# Designing a nanobody against a DUF2251 domain-containing protein

A surface that mixes charged groups with nonpolar ones poses a chemical problem: a binder must cover the nonpolar parts while compensating each polar group for the water it loses. The site considered here, on a DUF2251 domain-containing protein from Undibacterium, is such a surface, with carboxylates, prolines and hydrophobic side chains spread over loops, strands and helices.

Target sequence: MNEPLFLTEYHATSHRNVVVVDEGSSVWCYLTEPNGDNPIADCWLLNTIEAPENLDDFGSSESAPPATRRYVSDAAKRALPSEESIKFLWSKDGESVAVYIGQELLGFIAHNIPRGFSTNLREEGPFGSPLDRELFSMLFM

The binder is a 115-residue nanobody (VHH), which starts as: QVQLVESGGALVQPGGSLRLSCAASGFTVSSAIQRWYRQAPGKEREWVAGMSSDGDAKSYEDSVKGRFTISRDDARNTVYLQMNSLKPEDTAVYYCNVRNIKSYWGQGTQVTVSS

Folding the sequences together gives this model.
């Protein structure tokens, strides 16, 4: 059964929310401003369809697009995750957040950078940057 | 109804400057992440610049860093792209995008850099 994925978590120190949303063909997360719903950054996490060659069929959609084939690794496509499998790791100040499915890190947002870092992107582009392990260690460890 | 209207595209010579505007109605640009994209003939649409909803964080594609500046005027509900030191490879249709959980696009404005 396909259930809509719309998962939020609040951090009491920063007063920010992280939001994970099924966009139809992809799953993205968003980090909000303090005490509000406005996103300051987004992070592509995965596709639920095979990566398209281009976005011609998605240009008029209000939904966030899937990442295209040029930018993704083979592991980018996967089944829509259950809410129970999704876990968040916040930096100590609550200004940055990482998203896991099970034990697998999918991506993270640093609040001062409006584009996320994703494990399954292989080059910087319209969907964000590849995972930056050094930055991850600085923010979350 | 949300509407984004880009303007300011023109034919300019290499080394010239342009300022693109993206006027929004039905949507407050400061409630979303603002971005500029471009698409050259026969190429994929590519990201150019982005700015956080609060305006504090800006980022740019490597080939435009130092030449292009994203900004906005909240009173006019308008996003800008200042483009300096233009090169022929900057020739493209430029699109404004604003994004929260919903994503909205303008119809684009043509920039042509040619001698």
């Amino acid at each position: 059964m396909n259930e809509p994925l719309f998962l939020t978590e609040y951090h009491a120190t920063s007063h920010r929310n992280v939001v994970v949303v099924d966009e139809g063909s992809s799953v993205w997360c968003y980090l909000t401003e303090p005490n509000g719903d406005n996103p300051i950054a987004d992070c592509w996490l995965l596709n639920t369809i095979e990566a398209p060659e281009n976005l011609d069929d998605f240009g008029s959609s209000e939904s966030a697009p899937p990442a295209t084939r040029r930018y993704v690794s083979d592991a980018a496509k996967r089944a829509l995750p259950s809410e129970e499998s999704i876990k968040f790791l916040w930096s100590k100040d609550g200004e940055s957040v990482a998203v896991y499915i099970g034990q697998e890190l999918l991506g993270f947002i640093a609040h001062n950078i409006p584009r996320g870092f994703s494990t399954n992107l292989r080059e910087e582009g319209p969907f964000g940057s590849p995972l930056d392990r050094e930055l991850f260690s600085m923010l979350f460890m | 109804q949300v509407q984004l209207v880009e303007s300011g595209g023109a034919l300019v010579q290499p080394g010239g400057s342009l300022r693109l505007s993206c006027a929004a109605s039905g949507f407050t640009v400061s409630s979303a992440i603002q971005r500029w994209y471009r698409q050259a003939p026969g190429k994929e649409r590519e990201w150019v610049a982005g700015m956080s909803s609060d305006g504090d964080a800006k980022s740019y594609e490597d080939s435009v860093k130092g030449r292009f500046t994203i900004s906005r005027d909240d009173a006019r509900n308008t996003v800008y792209l200042q483009m300096n030191s233009l090169k022929p490879e900057d020739t493209a249709v430029y699109y404004c995008n604003v994004r929260n959980i919903k994503s909205y696009w303008g119809q684009g404005t043509q920039v042509t850099v040619s001698s």

All structures and outcomes described here are predicted by computation, and none is measured in an experiment. Numbering is sequential along each chain and follows no antibody convention. Residues belong to the binder unless marked as the target's, and CDR1, CDR2 and CDR3 are the binder's variable loops.

1. With S103->Y, the predicted association with the target improves greatly. The starting design cannot be placed reliably on the target, whereas this mutant takes up a defined position. Y103, in CDR3, makes a backbone-to-backbone hydrogen bond with target E62 and lies against target S63, A64 and P65. A broad ring probably anchors the binder on this loop in a way that serine cannot. The mutant becomes the best design so far.

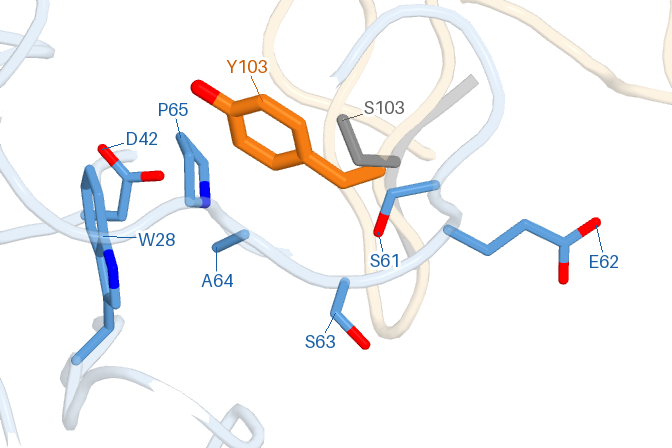
S103->Y is shown beside target E62, S63, A64 and P65, with the old side chain gray, the new one orange and target residues blue. The close-ups each come from a single predicted structure, whose polar contacts are dashed; only those that persist from model to model count as bonds in the text.

2. Against the best design so far, A32->T/A57->S/Y103->E loses heavily on predicted affinity. Beforehand, A32 in CDR1 grazes target P39, A57 in CDR2 rests on target N112, and Y103 covers its loop. Afterward, no dependable binding arrangement emerges. Trading the ring for a carboxylate near target E62 is a plausible cause, but the three substitutions cannot be separated.

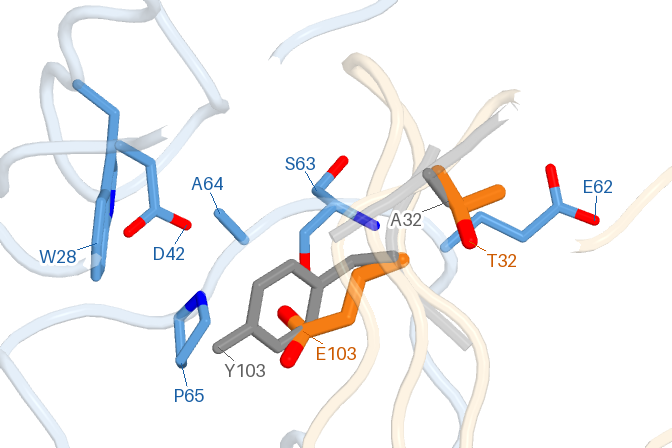
Y103->E and A32->T are shown with target W28, D42 and E62 through P65.

3. In the model, K58->I/R99->N/I101->F is a gain for binding. In CDR3, R99 forms salt bridges with target E23 and D42, while N99 hydrogen-bonds to target D42 and lies against target Y30. I101 only brushes target E23 and Y30, but F101 settles onto target V19, Y30 and P39. In CDR2, position 58 gives up a marginal contact with target P114, and elsewhere D62 no longer sits near the like charge of target E124. Better nonpolar packing may outweigh the lost salt bridges, although this mutant alone cannot assign the credit. All three substitutions are carried forward.

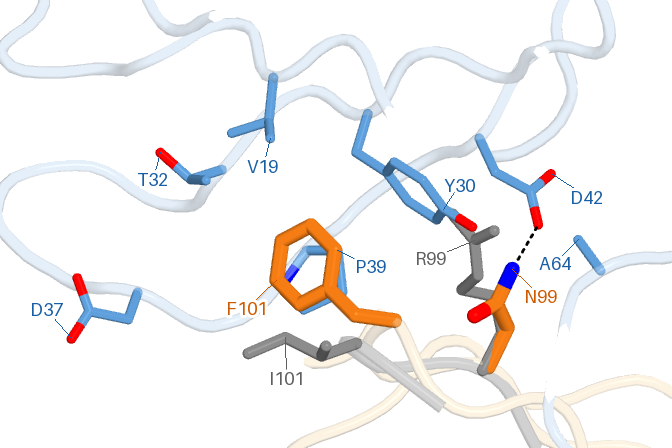
R99->N and I101->F are shown with target V19, Y30, P39 and D42.

4. With K102->G, the binder is predicted to rank alongside the best design so far. The salt bridge from this CDR3 lysine to target E62 gives way to a glancing contact. The ion pair seems to add little net benefit, as is common when water competes for both charges. K102 is retained.

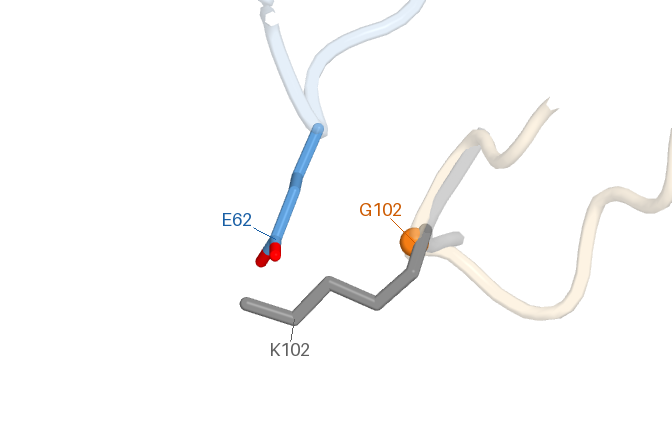
K102->G is shown with target E62.

5. The computed result for N99->E is severely impaired binding. Glutamate still lies against target Y30, but it replaces the hydrogen bond to target D42 with a negative charge close to that carboxylate. D62 also returns to the vicinity of target E124. Repulsion and the loss of a hydrogen-bond donor are the likely costs.

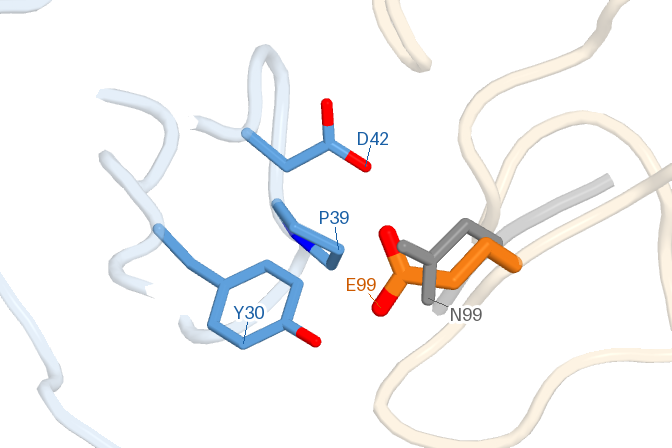
N99->E is shown with target Y30, P39 and D42.

6. Engineered into the best design so far, S59->E roughly preserves predicted binding. S59, in CDR2, just reaches target P114. Glutamate packs against that proline and pairs with target R115, but also approaches the negative target E124. Elsewhere, R35 gains a hydrogen bond to the backbone of target P114 and W47 meets target P126, while Y37 loses its hydrogen bond to the backbone of target P126. Gains and losses appear to cancel, and the substitution is not kept.

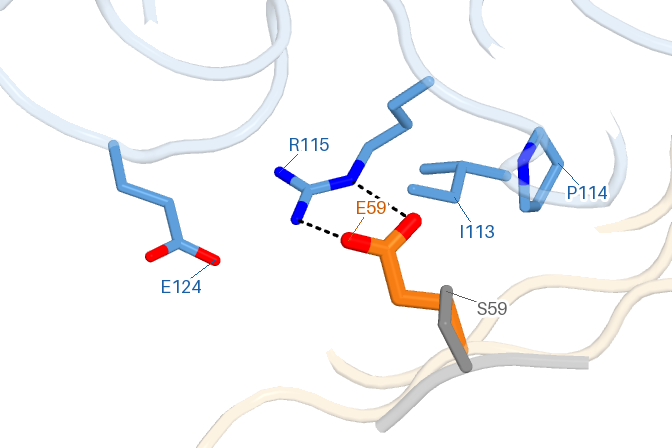
S59->E is shown with target P114, R115 and E124.

7. With N99->Y/K102->R/Y103->A, the modelled association deteriorates sharply. The original residues engage target Y30, D42 and E62 through P65, whereas the mutant has no reliable placement. Removing the ring at 103 may take away an anchor, and tyrosine may crowd position 99, but neither effect is isolated.

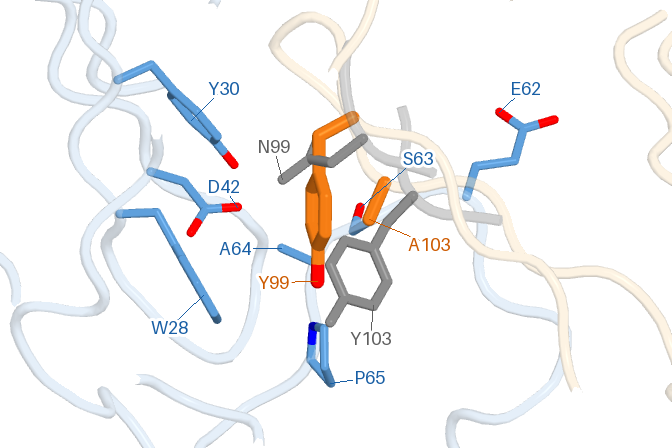
Y103->A and N99->Y are shown with target Y30, D42 and E62 through P65.

8. Against the best design so far, F101->I loses on predicted affinity. Isoleucine contacts target V21 and Y30, giving up the phenylalanine's packing against target V19 and P39. This reversion isolates one substitution from mutant 3 and shows that F101 contributes in its own right, probably because a flat ring spans the patch better than a branched chain.

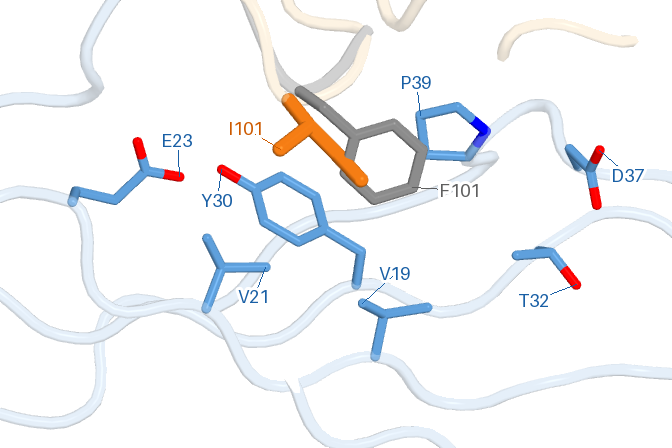
F101->I is shown with target V19, V21, Y30 and P39.

9. By the calculation, R35->Q is a large loss for binding. R35, in CDR1, forms a salt bridge with target D42, while the shorter, neutral glutamine only skims target D42 and R115. Y103 also leaves target S63 and D62 nears target E124, although W47 gains contact with target P126. The contrast with K102 suggests that the worth of a salt bridge depends strongly on its setting.

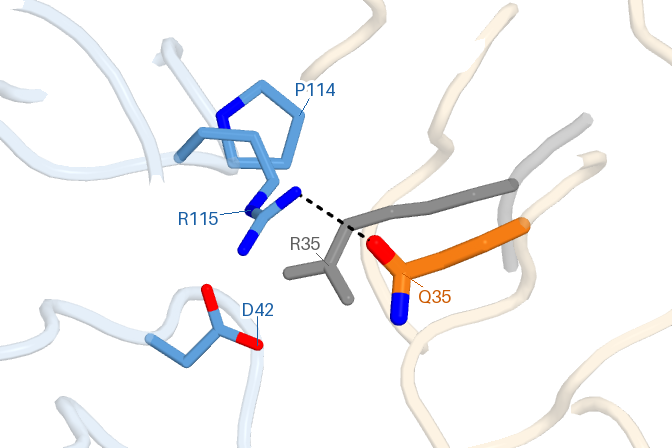
R35->Q is shown with target D42, P114 and R115.

10. With N100->L, the binder is expected to rank far below the best design so far. Leucine at this CDR3 position makes fuller contact with target P39 than asparagine does, and W47 gains contact with target P126. However, K102 loses its salt bridge to target E62, and Y103 no longer rests on target S63. Since that salt bridge is dispensable in mutant 4, a wider disturbance of CDR3 is the more likely explanation.

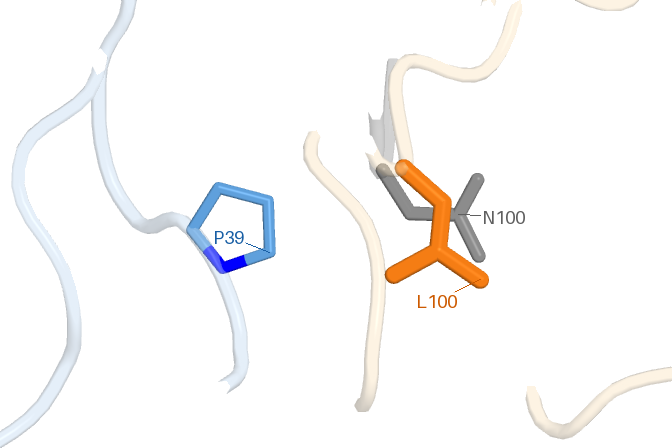
N100->L is shown with target P39.

11. The prediction for Y103->H is greatly impaired binding. Histidine keeps the backbone hydrogen bond with target E62 and the contacts with target S63 and A64, but loses target P65. Framework Y37 also loses its hydrogen bond and packing at target P126, which W47 now contacts. The smaller, more polar ring seems to cover too little of the target loop.

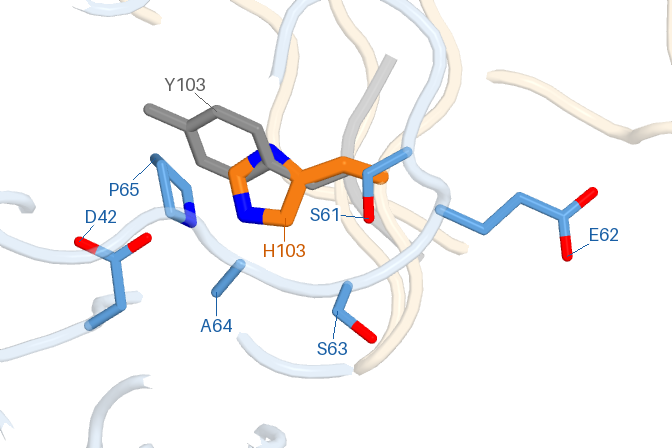
Y103->H is shown with target D42 and S61 through P65.

12. Introduced into the best design so far, S31->D/D54->A/Y103->F loosens predicted binding. In CDR1, light contact with target N38 and P39 becomes a hydrogen bond and packing between D31 and target N38. In CDR2, position 54 loses a faint contact with target I40. F103 keeps the backbone bond to target E62 and still covers target A64 and P65, but not target S63. The tyrosine hydroxyl may be useful, though the other substitutions could share the blame.

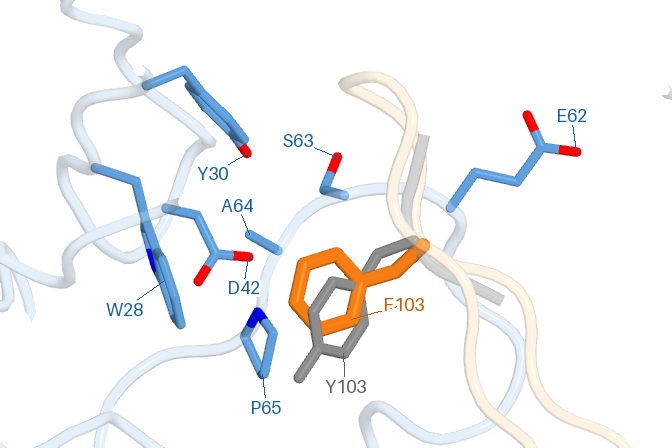
Y103->F is shown with target W28, Y30, D42 and E62 through P65.

13. With Y103->V, the computed association weakens greatly. Like histidine, valine retains the backbone bond to target E62 and contact with target S63 and A64, yet misses target P65. Framework E44 loses its hydrogen bond to target T68, while R35 gains one to the backbone of target P114. Backbone pairing at 103 thus appears insufficient without a side chain that reaches target P65.

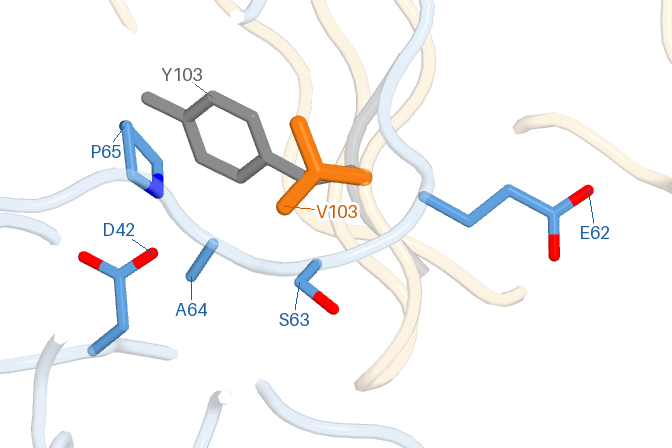
Y103->V is shown with target D42 and E62 through P65.

14. As modelled, S59->A is a gain for binding. Alanine sits against target P114, which serine only grazes. A methyl group probably suits the nonpolar proline ring, and it achieves this packing without the charge that glutamate brings near target E124. The substitution is carried forward.

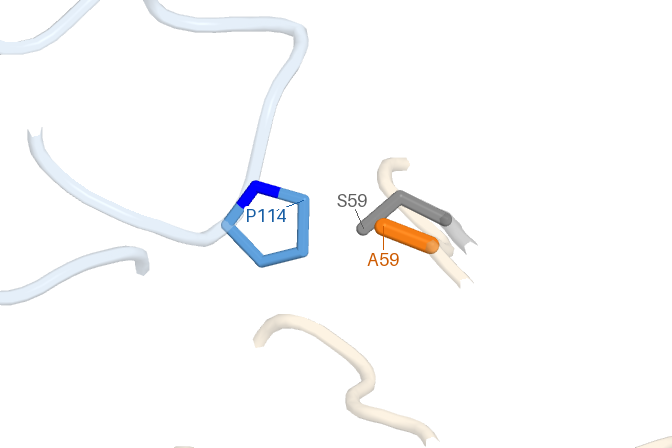
S59->A is shown with target P114.

15. With F101->R, the binder is predicted to rank below the best design so far. Arginine lies against target F6 and Y30 but abandons target V19 and P39, and N99 loses a hydrogen bond to target Y30. Isoleucine forfeits the same nonpolar contacts, which supports the inference that they underlie the advantage of phenylalanine.

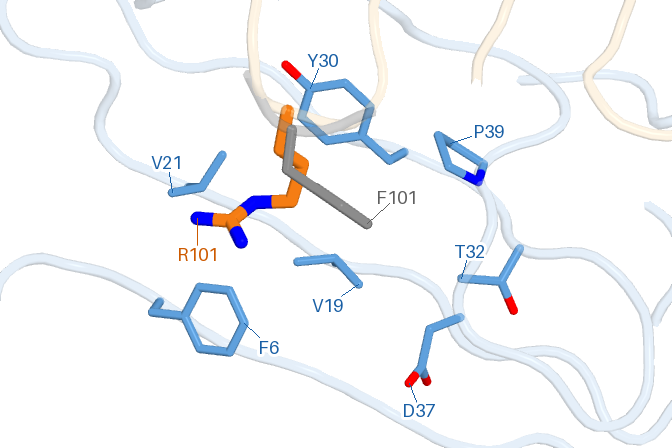
F101->R is shown with target F6, V19, Y30 and P39.

16. The modelled result for G50->L is severely impaired binding. Glycine, in CDR2, scarcely meets target P114, whereas leucine presses against target P114 and R115. W47 gains contact with target P126, but Y37 loses its hydrogen bond to that residue's backbone, and A57 parts from target I113. The added bulk probably pushes neighboring residues out of position.

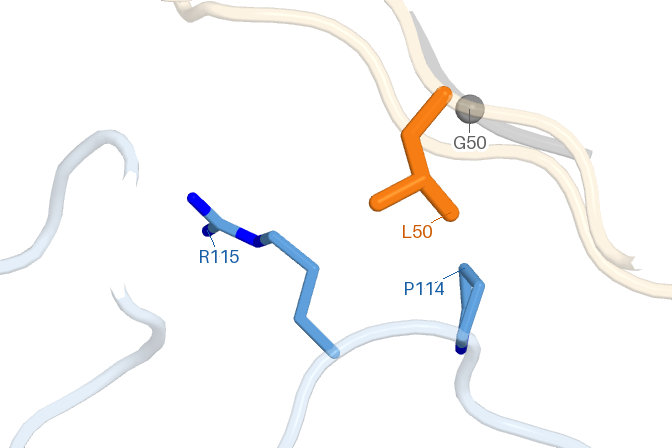
G50->L is shown with target P114 and R115.

The best design overall is mutant 14, which carries K58->I/S59->A/R99->N/I101->F/S103->Y and is predicted to bind far better than the starting nanobody.

Final sequence: QVQLVESGGALVQPGGSLRLSCAASGFTVSSAIQRWYRQAPGKEREWVAGMSSDGDAIAYEDSVKGRFTISRDDARNTVYLQMNSLKPEDTAVYYCNVNNFKYYWGQGTQVTVSS

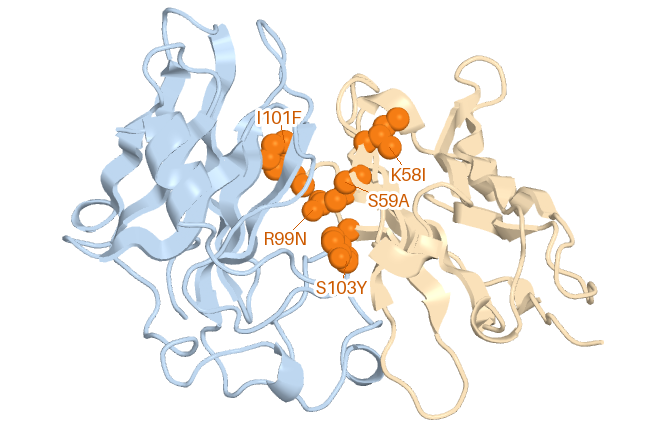
The final complex is shown with the target pale blue, the binder pale orange and the side chains that differ from the start as orange spheres.

For this target, the predictions favor aromatic side chains in CDR3 together with polar partners for target D42. Tyrosine is preferred at 103, where it pairs with the backbone of target E62 and covers target S63 through P65. Phenylalanine is preferred at 101, across target V19, Y30 and P39. Target D42 receives a salt bridge from R35 and a hydrogen bond from N99, which also bonds to target Y30. Near target P114, small residues fare best, with glycine at 50 and alanine at 59.

Other contacts complete the modelled interface, although none is tested on its own. I33, S52 and S53 meet the target stretch from P39 to D42, A57 lies on target N112 through P114, and Y104 rests on target E62. Framework Y37, E44, R45 and W47 engage target P126, T68, D56 and R115, respectively.

The predictions argue against a negative charge at 99, loss of the arginine at 35, side chains at 103 that fall short of target P65, and replacement of the ring at 101. They also disfavor leucine at 50 or 100, where added local packing comes at the expense of contacts elsewhere.